Changing a nanobody against a bacterial response regulator

The target is a response regulator transcription factor from Micromonosporaceae, possibly just one domain of it: MLTALQHEIVRMLARGASDRHIAHRLGLGLRTVQRHVSTIMQLLRVQSRFEAGVAVTRAGLLEELDAGARRSTDPTPDRPGGSGATT

The starting binder is a nanobody, numbered sequentially along its chain: QVQLQESGGGLVQAGGSLRLSCAASGRTDSIQTMGWFRQAPGKEREFVAAVLLIFGKTYYADSVKGRFTISRDNAKNTVFLQMNSLKPEDTAVYYCAGSERLDRYFGEEYFDYWGKGTQVTVSS

Predicted structure:
């Protein structure tokens, strides 16, 4: 399971952020971000940032509702059978 | 091989609660998604809830949202379905299912592994 920090990192990389941009935005060292990205890619069993972006998108992590606060947890999608929230 | 074993089914009065468990054993490292389906007599099997294991992201059918909660044991390949505010229409055989896919589409054809099912009966 991804940590809260790793959720933030994986969503940013799925939107096309570079490791340098992620490090700057999150106040982390570049090598720290690079290690997290490597771990995330291993956990997702993907070989590229493109594949990681596809996996994040298919899982619905970019379609979450923000219920007035930032969160590292998932949104609830409409599919299948309408879990009711965001997709 | 992967084997899924449900437990926790039974008879309960409307408004009551039950907690189902599903233990995964065998070569479980390929499982990316675990979930619950149910089949009432004379009906097609329908999606209830799922969790994407790497992300911890959960999804629910509209008919159970707010009443059912799927969760997992981080130390084990076990998922739970907490069912609160049960209604007679929740009466069904509940199946644990596992998928090698990491996807928010929960058609039953995408699930590779299935338990034998556990009966849940909600009396009025």
């Amino acid at each position: 399971m991804l940590t809260a920090l790793q959720h933030e990192i994986v969503r940013m990389l799925a939107r096309g952020a570079s490791d340098r941009h992620i490090a700057h935005r999150l106040g982390l060292g570049l090598r720290t971000v690079q290690r997290h990205v490597s771990t995330i890619m291993q956990l997702l069993r993907v070989q590229s940032r493109f594949e990681a972006g596809v996996a994040v998108t298919r899982a619905g992590l970019l379609e979450e509702l923000d219920a007035g606060a930032r969160r590292s947890t998932d949104p609830t999608p409409d599919r299948p059978g309408g879990s009711g929230a965001t997709t | 091989q992967v084997q899924l074993q449900e437990s926790g089914g039974g008879l309960v009065q409307a408004g009551g609660s039950l907690r189902l468990s599903c233990a995964a054993s065998g070569r479980t490292d390929s499982i990316q998604t675990m979930g619950w389906f149910r089949q009432a007599p004379g009906k097609e099997r329908e999606f209830v809830a799922a969790v994407l294991l790497i992300f911890g992201k959960t999804y629910y059918a509209d008919s159970v949202k707010g009443r059912f909660t799927i969760s997992r044991d981080n130390a084990k390949n076990t998922v739970f379905l907490q069912m609160n505010s049960l209604k007679p229409e929740d009466t069904a055989v509940y199946y644990c299912a596992g998928s090698e896919r990491l996807d928010r589409y929960f058609g039953e054809e995408y699930f590779d592994y299935w338990g034998k099912g556990t009966q849940v009966t909600v009396s009025s």

All structures and binding outcomes here come from predictions, and nothing was measured.

The first trial changed the binder's S to I at position 30 in CDR1, and L to N at 102 and R to N at 104 in CDR3. S30 had grazed the target's R45, and L102 its L44, A55, R58 and A59. R104 had shared a backbone hydrogen bond with target R58, rested against A59 and G60, and formed a salt bridge with E63. Predicted affinity rose, and all three changes were kept. In a shifted pose, I30 packed against R45, N102 stayed in light contact, and N104 retained only the backbone bond. The binder's Q32 also reached target L43 and L44. Better packing on this side may have helped, though no single change can be credited.

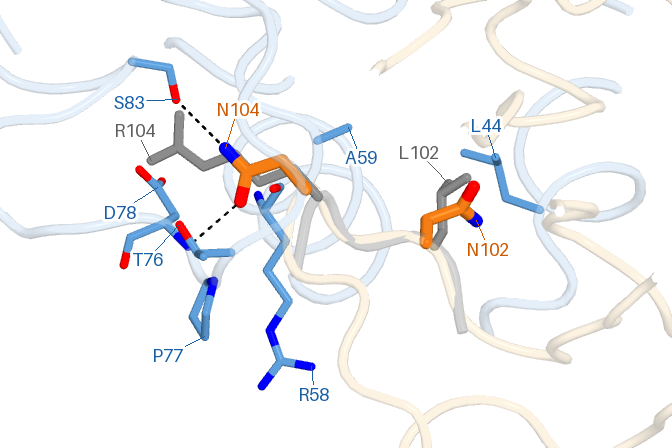
R to N at 104 and L to N at 102 near target L44, R58 and A59, with the old binder laid onto the new pose, old side chains gray, new ones orange and target residues blue. Throughout, dashed lines are the polar contacts of just the one model drawn; the discussion ignores those that don't recur across predictions.

Trial 2 changed R to L at position 27, D to N at 103 and F to L at 106. R27 had sat near the like charge of target R45, D103 had leaned on target R58, and F106 had no steady contact. Predicted affinity fell sharply, and the variant could not be placed reliably. Losing the negative charge beside R58 is one possible cause.

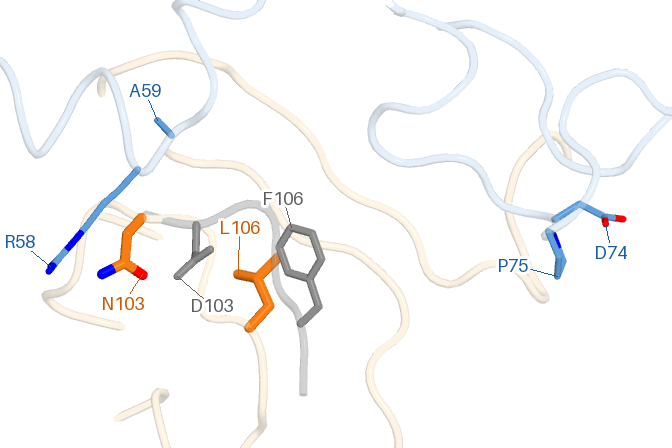
D to N at 103 and F to L at 106, with target R58 and A59.

Trial 3 changed only that aspartate beside target R58, D to S at position 103. This was predicted to be deleterious. The pose moved, and serine merely brushed R58 and A59. A short, neutral side chain probably makes a poorer partner for arginine.

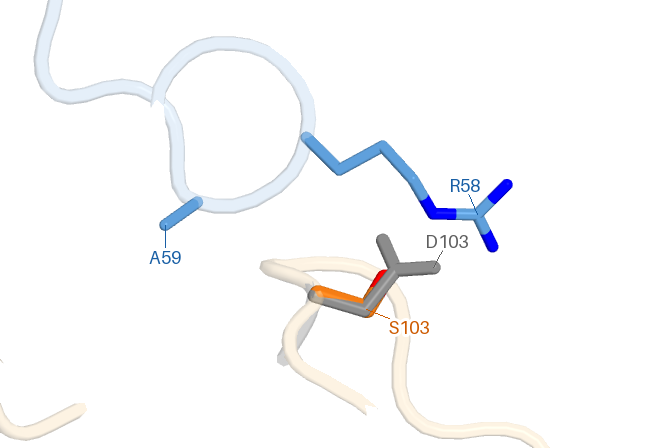
D to S at 103 beside target R58 and A59.

Trial 4 combined I to L at position 30, F to W at 55 and D to E at 103. I30 and D103 had lain against target R45 and R58. F55, in CDR2, had nestled among target L2, H7, L44, A55, V56, A59 and L61, with a backbone hydrogen bond to H7. Predicted affinity dropped steeply, and no trustworthy pose emerged. Tryptophan may be too large for that mostly hydrophobic pocket, although the other changes could also be responsible.

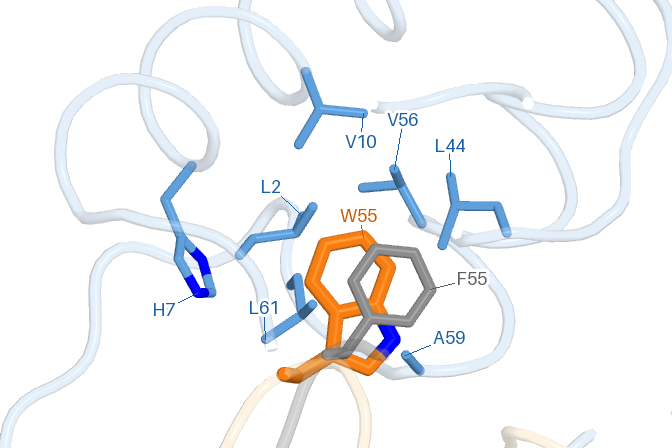
F to W at 55 among target L2, H7, L44, V56 and L61.

Trial 5 changed I to V at position 54 and Y to T at 59, both in CDR2. I54 had paired its backbone with target L2 and packed against L2, L43 and L44, while Y59 had hydrogen bonded to the backbone of target A59. The pair was predicted to be beneficial and joined the best design so far. Valine preserved the isoleucine's contacts. T59 had no steady partner, but the binder's K57 took over the bond to A59, perhaps because the smaller residue left it room.

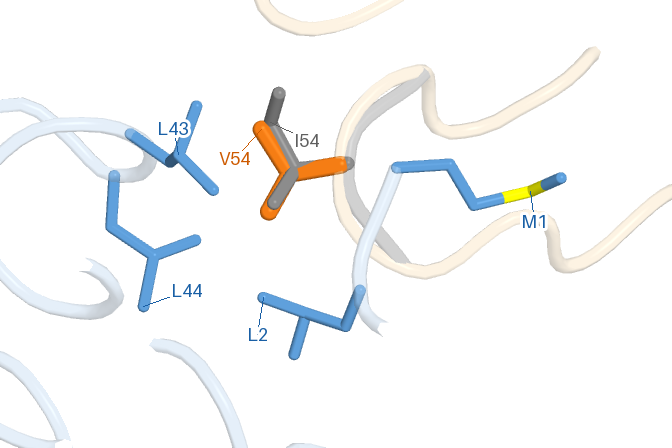
I to V at 54 beside target L2, L43 and L44.

Trial 6 changed F to T at position 55, D to Q at 103 and N to Q at 104. F55 had occupied the pocket, D103 had by now formed a salt bridge with target R58, and N104 had held the R58 backbone while touching A59. The set was predicted to be strongly deleterious, and its placement was uncertain. Threonine would leave much of the pocket empty and glutamine lacks aspartate's charge, so either could have hurt.

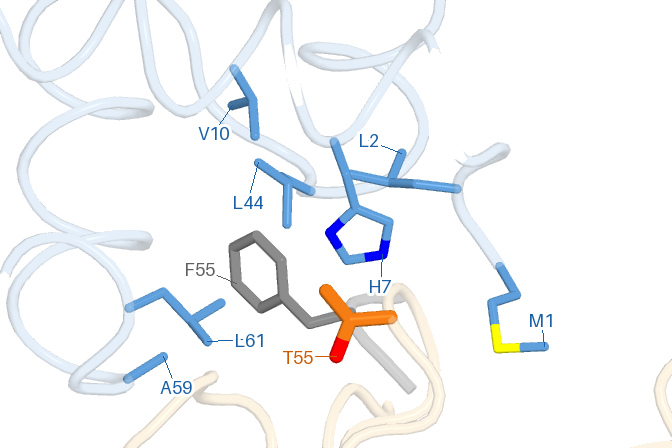
F to T at 55 near target L2, H7 and L44, with the variant laid onto the earlier design's pose.

Trial 7 changed Q to W at position 32 and V back to I at 54. Q32 had hydrogen bonded to the target's L43 backbone and rested on L44, and V54 had contacted L2, L43 and L44. Predicted affinity fell a long way. The binder shifted, with W32 lying against L44 and R45 but lacking the hydrogen bond, and I54 no longer packing on L2. Since isoleucine had been accommodated earlier, tryptophan is the likelier cause.

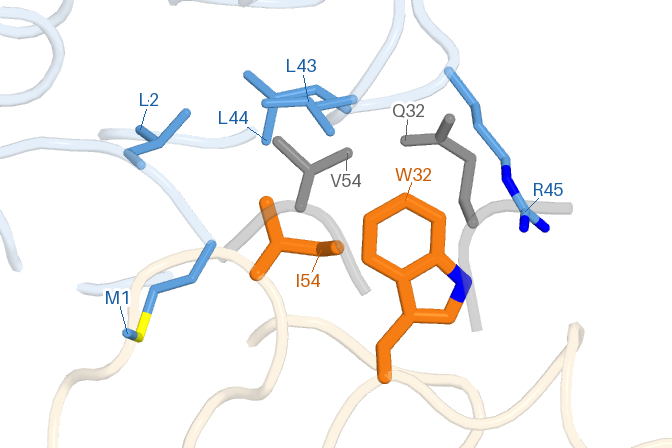
Q to W at 32 and V to I at 54, with target L2, L43, L44 and R45.

In trial 8, I became D at position 30 and F became S at 55. I30 had lightly touched target R45, and F55 had filled the pocket. A large fall in predicted affinity followed, with no dependable pose. Aspartate might complement R45, but a small, polar serine would give up most of the ring's hydrophobic packing.

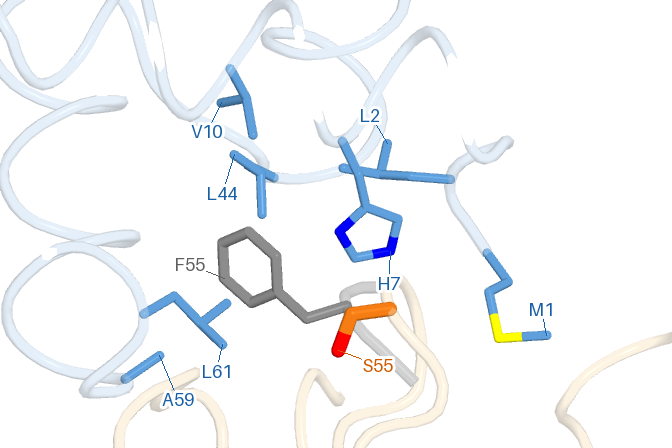
F to S at 55 near target L2, H7 and L61, with the variant laid onto the earlier design's pose.

Trial 9 changed L to F at position 53, a CDR2 residue that had only skimmed target M1. This was predicted to be highly deleterious. The pose shifted, yet phenylalanine skimmed M1 too, so the contacts do not explain the loss. The ring may have disturbed the loop carrying V54 and F55.

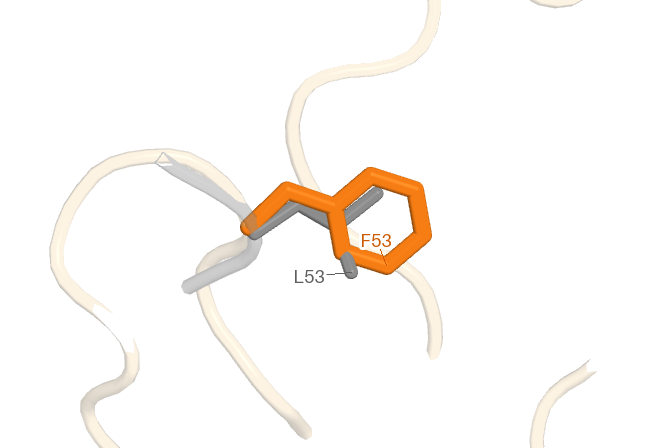
L to F at 53, with no target residue close enough to draw.

Trial 10 changed K to Y at position 57, D to W at 103 and N to W at 104. K57 had bonded to the target's A59 backbone and touched L61, while D103 and N104 had gripped R58. Predicted affinity fell heavily. In a displaced pose, Y57 hydrogen bonded to target H7 and E63, W103 lay against R58, and W104 against L62. The old bonds to R58 and A59 were gone, and F55 lost its packing with H7 and L61. The bulky rings seem to have gained contacts at the expense of the central fit.

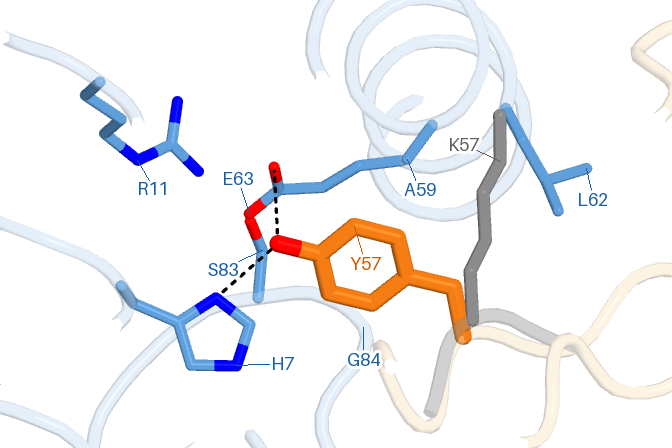
K to Y at 57 near target H7, A59, L62 and E63, with the old binder laid onto the new pose.

Trial 11 changed L to F at position 53, V to T at 54 and N to S at 104. The old residues had met the target at M1, at L2, L43 and L44, and at R58 and A59, respectively. The combination was predicted to be very deleterious. T54 and S104 added hydrogen bonds to the backbones of target L43 and A59, but the pose moved and D103 lost its salt bridge. F53 had been costly alone and may account for much of this.

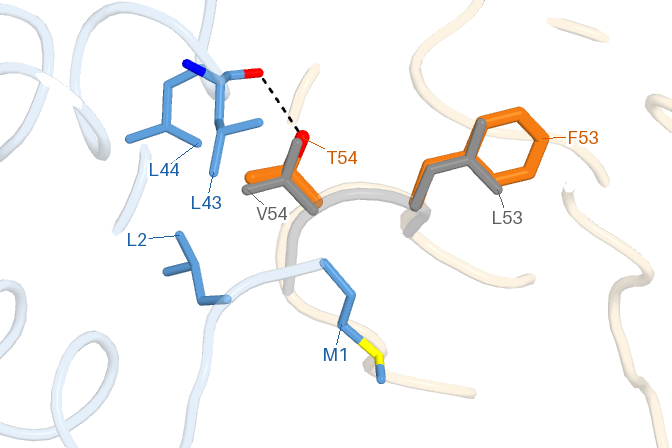
V to T at 54 and L to F at 53, with target M1, L2, L43 and L44.

Trial 12 revisited D to S at position 103, this time with the aspartate salt-bridged to target R58. Predicted affinity fell. Serine again made only glancing contact with R58 and A59, supporting the idea that the charge pairing matters.

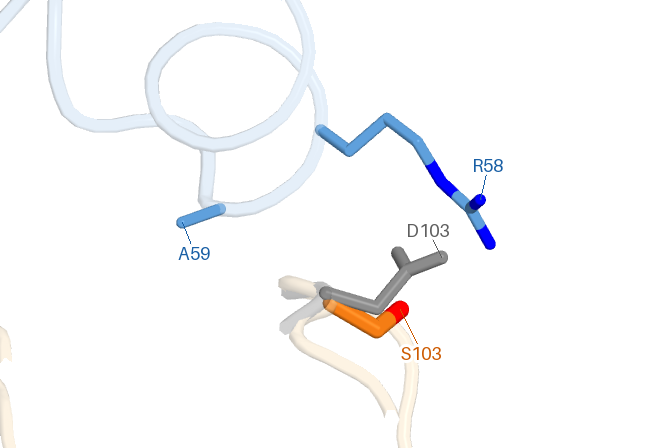
D to S at 103 next to target R58 and A59.

Trial 13 changed N to Y at position 104, where asparagine had held the target's R58 backbone and touched A59. The change was predicted to be deleterious. Tyrosine kept both contacts and reached target R79, but the pose shifted, perhaps to accommodate the ring.

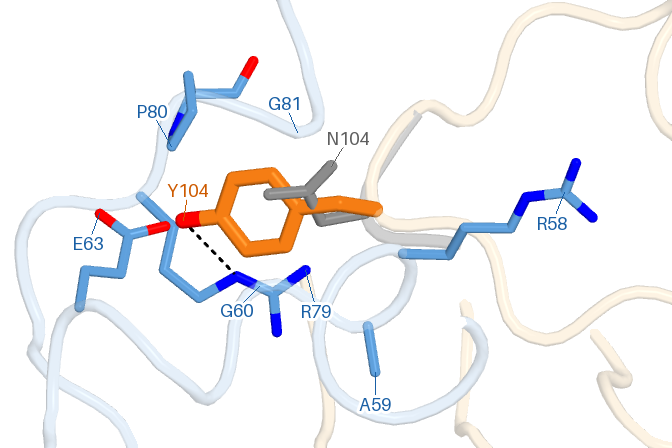
N to Y at 104 near target R58, A59 and R79, with the old binder laid onto the new pose.

Trial 14 changed the same asparagine, N to G at position 104. Predicted affinity fell sharply. The backbone bond to target R58 survived, but the packing against A59 did not. Glycine may also have made CDR3 too flexible.

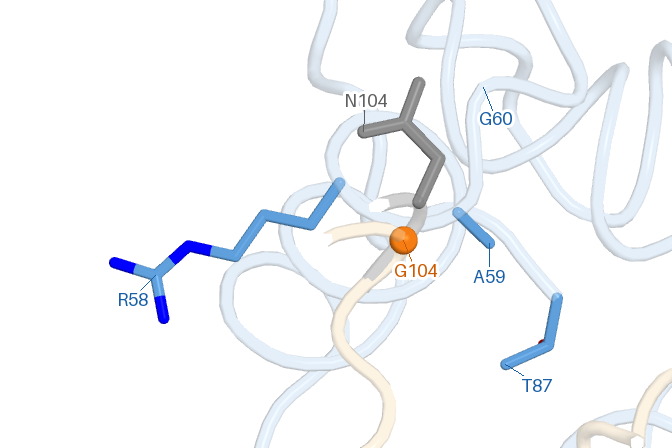
N to G at 104 near target R58, A59 and G60.

Trial 15 changed Y to R at position 105, a CDR3 residue with no steady target contact. Predicted affinity rose, and the change entered the best design so far. Arginine had no steady contact either, leaving the gain unexplained by the interface.

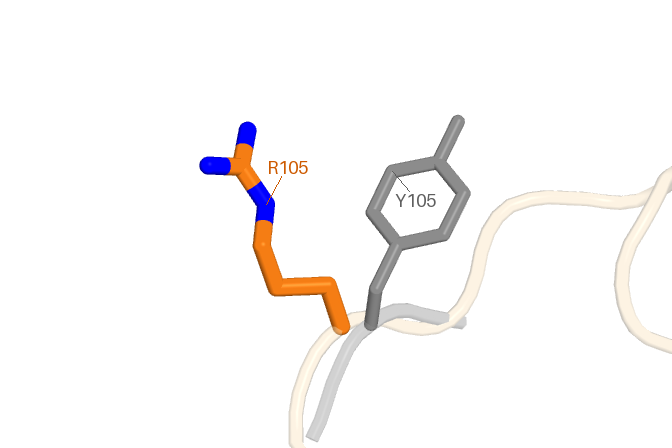
Y to R at 105, with no target residue near enough to draw.

Trial 16 changed I to F at position 30, Q to F at 32 and K to Y at 57. I30 had packed against target R45, while Q32 and K57 had bonded to the backbones of L43 and A59. Predicted affinity dropped greatly. F30 found no steady partner, F32 lay against target L44 and R45, and Y57 against L61 and E64. Both hydrogen bonds disappeared, and the rings' packing apparently could not replace them.

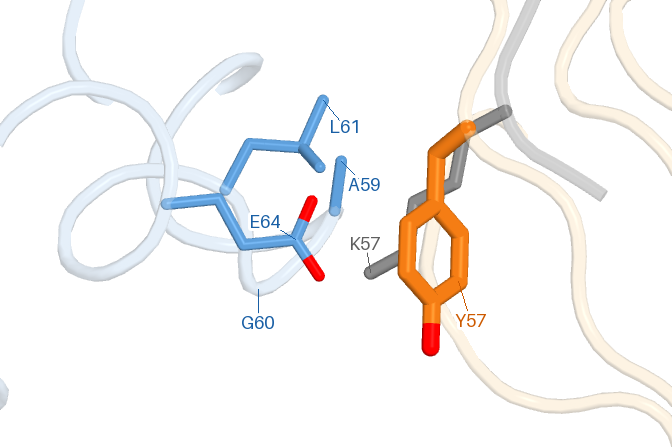
K to Y at 57 with target A59, G60, L61 and E64.

The best design overall came from trial 15. It carried I30, V54, T59, N102, N104 and R105, with a confidently modelled interface and much higher predicted affinity than the start: QVQLQESGGGLVQAGGSLRLSCAASGRTDIIQTMGWFRQAPGKEREFVAAVLLVFGKTTYADSVKGRFTISRDNAKNTVFLQMNSLKPEDTAVYYCAGSERNDNRFGEEYFDYWGKGTQVTVSS

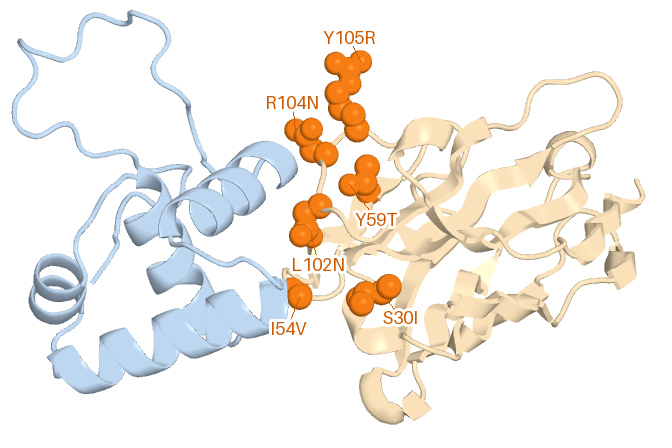
The final complex, with the target pale blue, the binder pale orange and side chains that differ from the start as orange spheres.

Against this target, the predictions favor phenylalanine at binder position 55, in the pocket lined by target L2, H7, L44, V56 and L61, and a compact hydrophobic residue at 54 whose backbone pairs with L2. Every variant replacing F55 lost a reliable pose, though each carried other changes. The predictions also favor aspartate at 103 opposite target R58, a modest side chain such as asparagine at 104, and polar Q32 and K57 to bond with the target's backbone. Binder D29 and I30 meet target R45, and R105 helped for reasons unknown. They disfavor phenylalanine at 53, serine at 103, and glycine or tyrosine at 104. Aromatic rings at 32 and 57 also fared badly, although neither position was tested alone.